Mutating a nanobody against an oxidoreductase-like protein

The target was an oxidoreductase-like protein from Lasiosphaeriaceae: MGLLGFFGQSEADKRATEIRTGTVAPKRAERQRCWEARDGFFACLDAHEIIDPVKDEKAAGRACAKENVKFEQDCAREWVTYFKKWRVQDIRKRARLEALQAQGATKMDVNSDFAARR

The starting binder was this nanobody: QVQLVESGGGLVQAGDSLTLSCAASGRTSSIYVMGWFRQHPGKEREFVASIIPAAGIIYYADSVKGRFTISRDDVKNMVYLQMNSLKPEDTAVYYCAATDDIYNANLDDGDNYWGQGTQVTVSS

All structures, and every verdict on whether binding rose, fell or held, were computed rather than measured.

When Gly56→Asn was introduced into the binder's CDR2 loop, predicted binding held about steady. Neither version had a reliable placement on the target, so there were no contacts to compare. The starting design remained the parent sequence, the one on which the next variant was built.

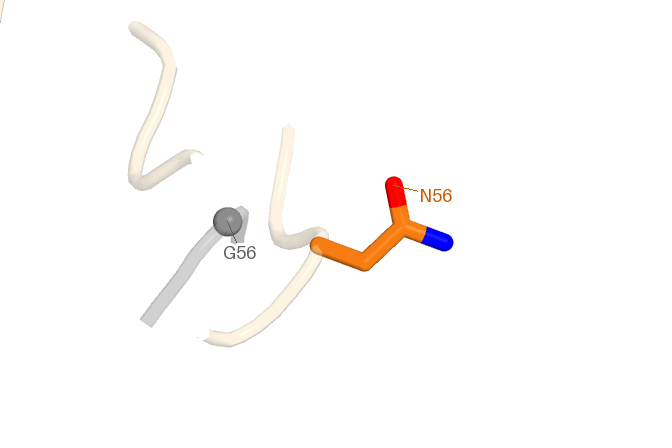
Gly56→Asn, with the old side chain gray and the new one orange; target residues are blue in close-ups, but none is near enough to appear here. Each close-up shows one of several predicted models, with close polar atoms joined by dashes; the discussion ignores those that don't recur across predictions.

Ile31→Val, in CDR1, appeared to have little effect on modelled binding. The parent sequence had no settled position, and the smaller valine only grazed the target's Phe114. The mutation was not kept.

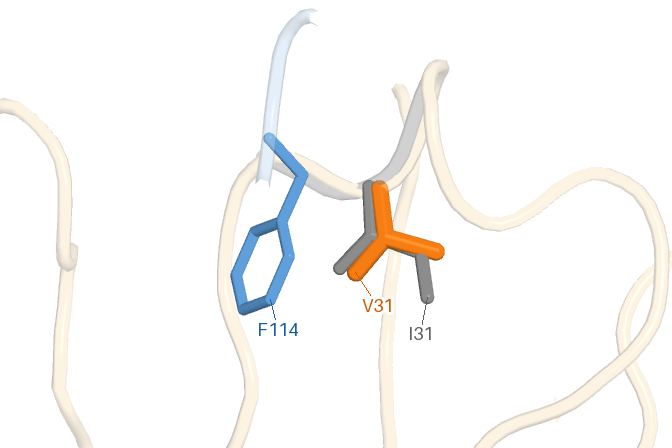
Ile31→Val beside target Phe114, with the old binder overlaid on the new pose.

As a variant of the parent sequence, Ile52→Gln in CDR2 with Tyr103→Arg in CDR3 was a weaker predicted binder. Both mutations made the loops more polar, but with no dependable complex before or after, contacts could not explain the decline. Both were dropped.

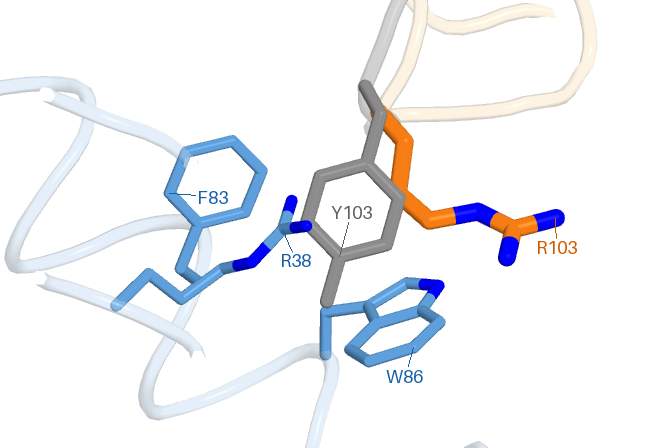
Tyr103→Arg with target Arg38, Phe83 and Trp86, the old binder overlaid on the new pose.

Once Ala55→Val in CDR2 and Tyr103→Asp in CDR3 were in place, the nanobody was predicted to bind far more tightly. A well-defined complex emerged where there had been none. Val55 packed against the target's Glu78, Trp79 and Tyr82, while Asp103 lay against its Trp35. Valine plausibly offered the aromatic rings more nonpolar surface than alanine, and aspartate may have suited the arginine-rich helix around Trp35. Neither mutation could take the credit alone, and both entered the parent sequence.

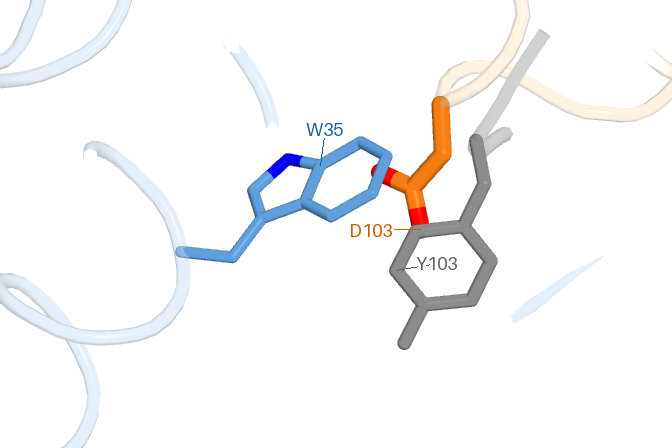
Tyr103→Asp beside target Trp35, with the old binder overlaid on the new pose.

Ile52→Val in CDR2 with Asp109→Asn in CDR3 likely disfavored complex formation, by a large computed margin. In the parent sequence, Ile52 only brushed the target's Trp79, whereas Asp109 formed a salt bridge with its Arg28. The variant had no reliable placement and was discarded. Asparagine has roughly aspartate's shape without its charge, which made the lost salt bridge the natural suspect.

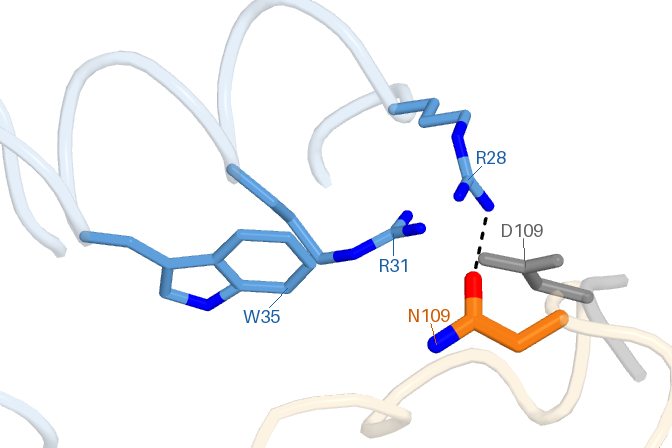
Asp109→Asn with target Arg28, Arg31 and Trp35.

Introducing Ile57→Val in CDR2 and Asn106→Tyr in CDR3 gave far looser predicted binding. Ile57 had rested on the target's Glu78 and Trp79, and Asn106 had hydrogen-bonded to the backbone of its Pro26. Afterward, no convincing complex remained. Trimming the isoleucine may have weakened the packing, or the tyrosine ring may have fitted poorly. The parent sequence stayed as it was.

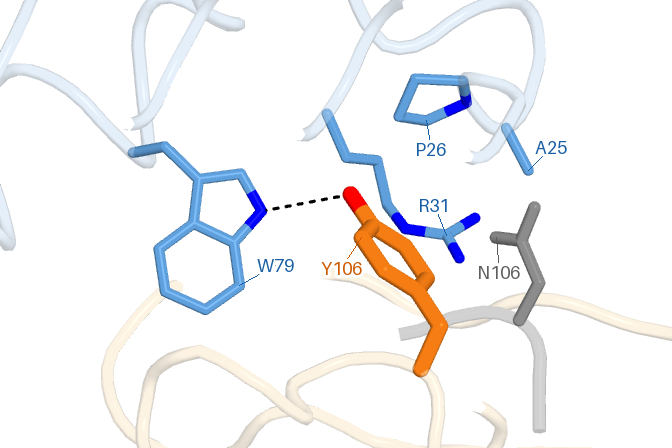
Asn106→Tyr with target Ala25, Pro26, Arg31 and Trp79.

Val55→Phe with Asp103→Tyr appeared to impair modelled binding severely. Val55 had sat against the target's Glu78, Trp79 and Tyr82, and Asp103 against its Trp35, but this variant found no settled position and was rejected. Phenylalanine may have been too large for the valine's site, and restoring the original tyrosine removed a negative charge near the target's arginines. The two effects could not be separated.

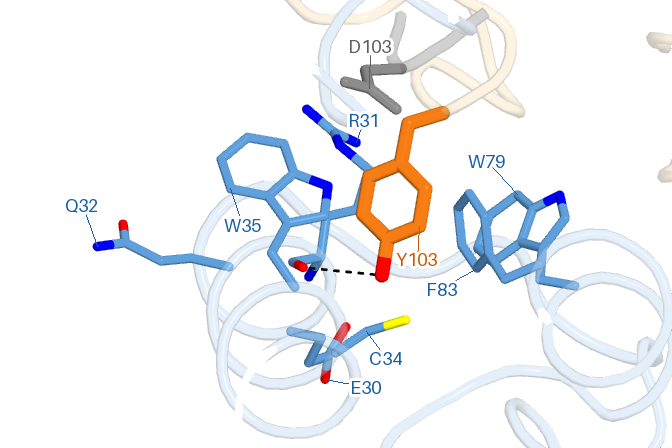
Asp103→Tyr amid target residues including Arg31, Trp35, Trp79 and Phe83.

Compared with the parent sequence, the variant carrying Val55→Leu in CDR2 and Ile102→Pro in CDR3 was a far weaker predicted binder. Both replaced residues had leaned on the target's Trp79 and Tyr82, and without them the complex became uncertain. Leucine reaches farther than valine and may have crowded the site, while proline restricts the backbone and could have reshaped CDR3. Neither was retained.

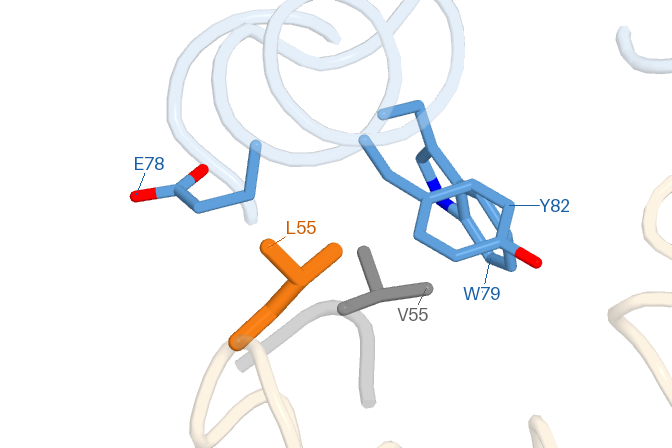
Val55→Leu with target Glu78, Trp79 and Tyr82.

Once Gly56→Tyr and Ile57→Lys were made in CDR2, the nanobody was expected to bind far more loosely. Gly56 had skimmed the target's Glu78, and Ile57 had packed against both Glu78 and Trp79. Lysine could in principle pair with that glutamate, but the variant could not be placed reliably. Burying a charge against tryptophan, or replacing a flexible glycine with a bulky residue, may have cost too much. The pair was set aside.

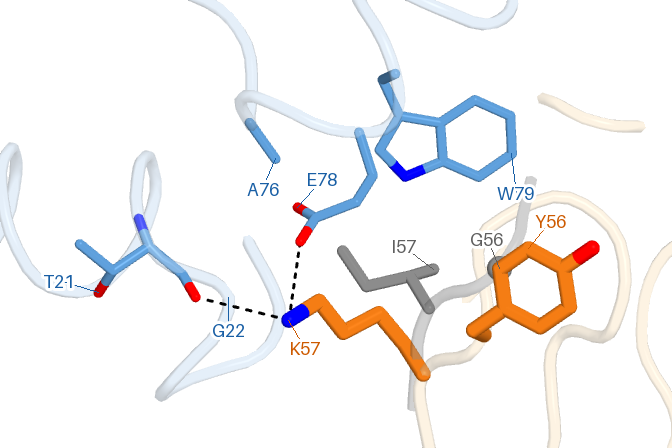
Gly56→Tyr and Ile57→Lys with target Thr21, Gly22, Ala76, Glu78 and Trp79.

Tyr32→Asn, in CDR1, likely favored complex formation, according to the prediction. Neither residue made a consistent contact with the target, and elsewhere the binder's Ala105 lost its packing against the target's Trp79. The contacts therefore did not explain the gain. Asn32 joined the parent sequence.

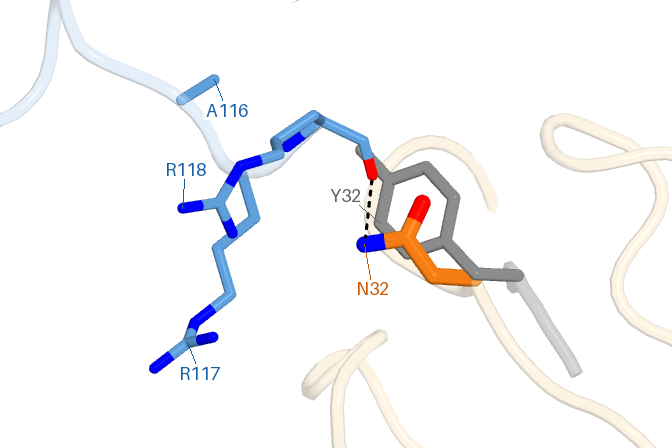
Tyr32→Asn with target Ala116, Arg117 and Arg118.

When Asp101→Glu and Asn106→Met were introduced into CDR3, the result was tighter predicted binding. Position 101 had no lasting contact with the target in either form. At 106, a hydrogen bond to the backbone of the target's Pro26 gave way to packing against its Ala25, Pro26 and Arg31. The binder's Ala105 also regained its contact with the target's Trp79. A flexible, nonpolar methionine can mold itself to such a surface, which may explain the gain, although Glu101 could have contributed. Both were carried forward.

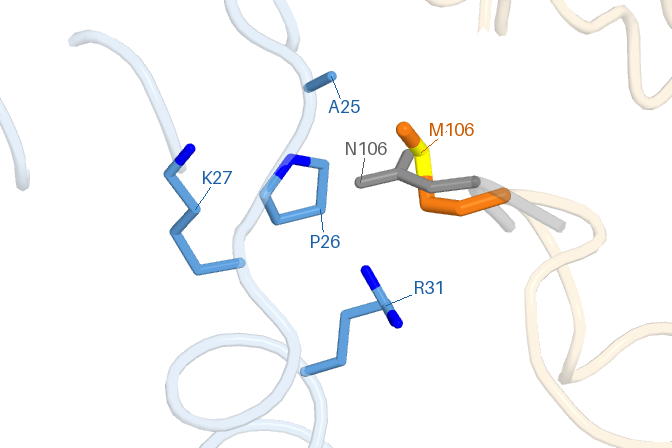
Asn106→Met with target Ala25, Pro26, Lys27 and Arg31.

Met106→Gly appeared to impair computed binding. Where methionine had covered the target's Ala25, Pro26 and Arg31, glycine hardly reached Arg31. Other contacts shifted too: the binder's Phe47 settled against the target's Ala25, and the target's Trp79 gained packing from Ile52 but lost it from Ile57 and Ala105. This single mutation suggested that the methionine side chain helped seat the binder, and Met106 stayed.

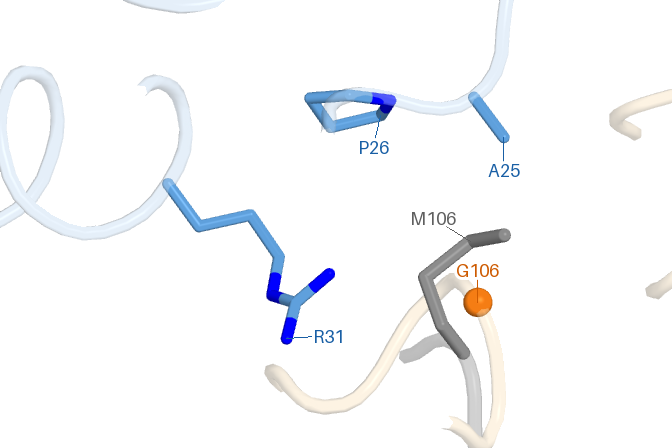
Met106→Gly with target Ala25, Pro26 and Arg31.

As a variant of the parent sequence, Asp108→Ser in CDR3 was predicted to be a far weaker binder. Asp108 had formed salt bridges with the target's Arg28 and Arg31, along with a backbone hydrogen bond to Arg28. With a short, neutral serine there, no well-defined complex remained. Since nothing else was mutated, the charge pairing looked central to the interface, and Asp108 was kept.

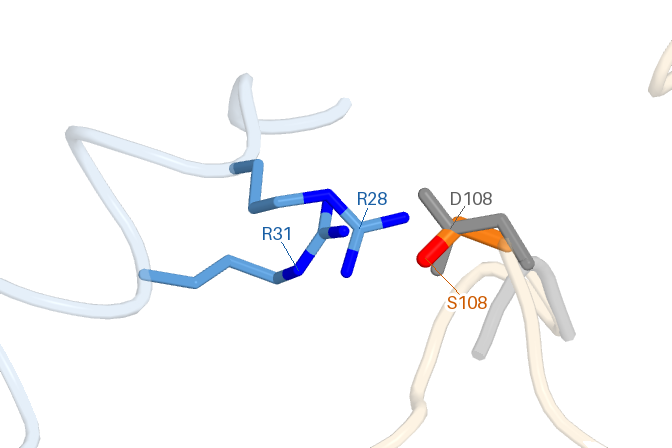
Asp108→Ser with target Arg28 and Arg31, the variant overlaid on the earlier design's pose.

Once Ile52→Val was made on its own, the nanobody was predicted to bind much as before. Both side chains only brushed the target's Trp79, and the parent sequence kept its isoleucine. This pointed to Asp109→Asn as the probable cause of the earlier loss when the two were combined, though the parent sequence had changed in between.

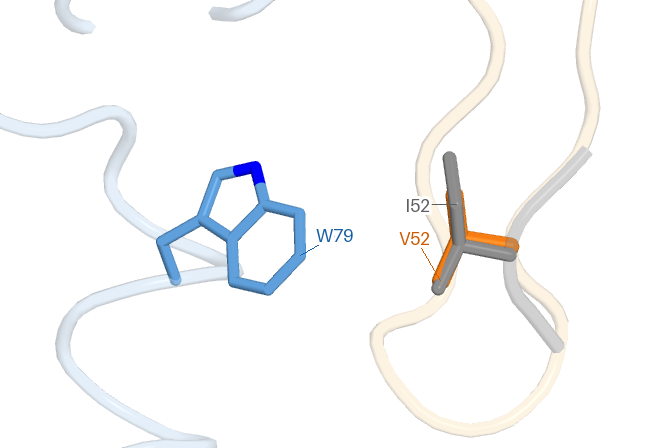
Ile52→Val beside target Trp79.

Asp100→Leu with Asn104→Glu, both in CDR3, likely disfavored formation of the modelled complex. Neither original residue had a consistent target contact, nor did Leu100. Glu104 packed against the target's Trp35, while the binder's Asp103 exchanged its own packing there for a backbone hydrogen bond. Ile52 gained packing on the target's Trp79, but Met106 lost its hold on the target's Arg31. The new contacts may have displaced more useful ones, or losing Asp100 may have altered the loop. Neither mutation was kept.

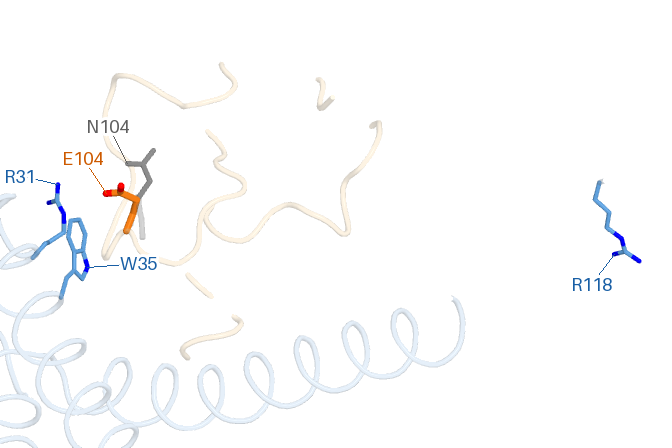
Asn104→Glu with target Arg31, Trp35 and Arg118.

The best design overall carried Tyr32→Asn, Ala55→Val, Asp101→Glu, Tyr103→Asp and Asn106→Met, and was predicted to bind far better than the start: QVQLVESGGGLVQAGDSLTLSCAASGRTSSINVMGWFRQHPGKEREFVASIIPAVGIIYYADSVKGRFTISRDDVKNMVYLQMNSLKPEDTAVYYCAATDEIDNAMLDDGDNYWGQGTQVTVSS

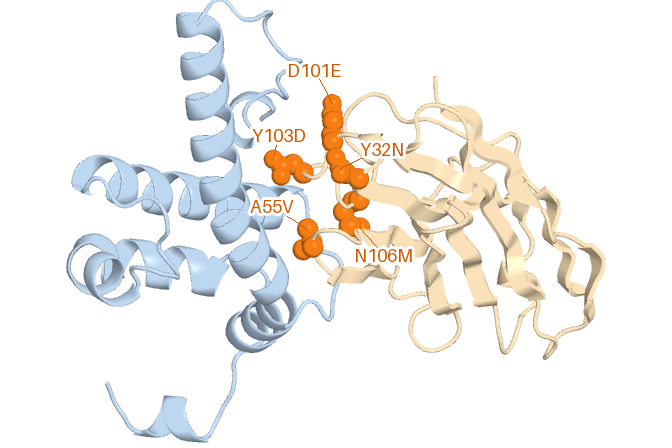
The final complex, with the target pale blue, the binder pale orange and the side chains that differ from the start as orange spheres.

Against this target, the predictions favored a binder with modestly sized nonpolar side chains facing the helical patch of Glu78, Trp79 and Tyr82. The binder's Ala54, Val55, Ile57, Ile102 and Ala105 filled that role. They also favored acidic residues opposite the target's arginines: Asp108 paired with Arg28 and Arg31, Asp109 with Arg28, and Asp103 with Arg38 while resting on Trp35.

Along the target's loop from Thr23 to Pro26, a flexible, nonpolar methionine at binder position 106 was preferred to glycine. The binder's Tyr59 packed on the same loop and hydrogen-bonded to the target's Trp79, and framework Lys65 hydrogen-bonded to the backbone of Thr23, though neither was tested by mutation.

The predictions argued against removing the charge at binder position 108, and probably at 109, or stripping the side chain from 106. With less certainty, because those mutations came in pairs, they also disfavored bulkier residues at 55 and 56, valine or lysine at 57, proline at 102, arginine or tyrosine at 103, and tyrosine at 106.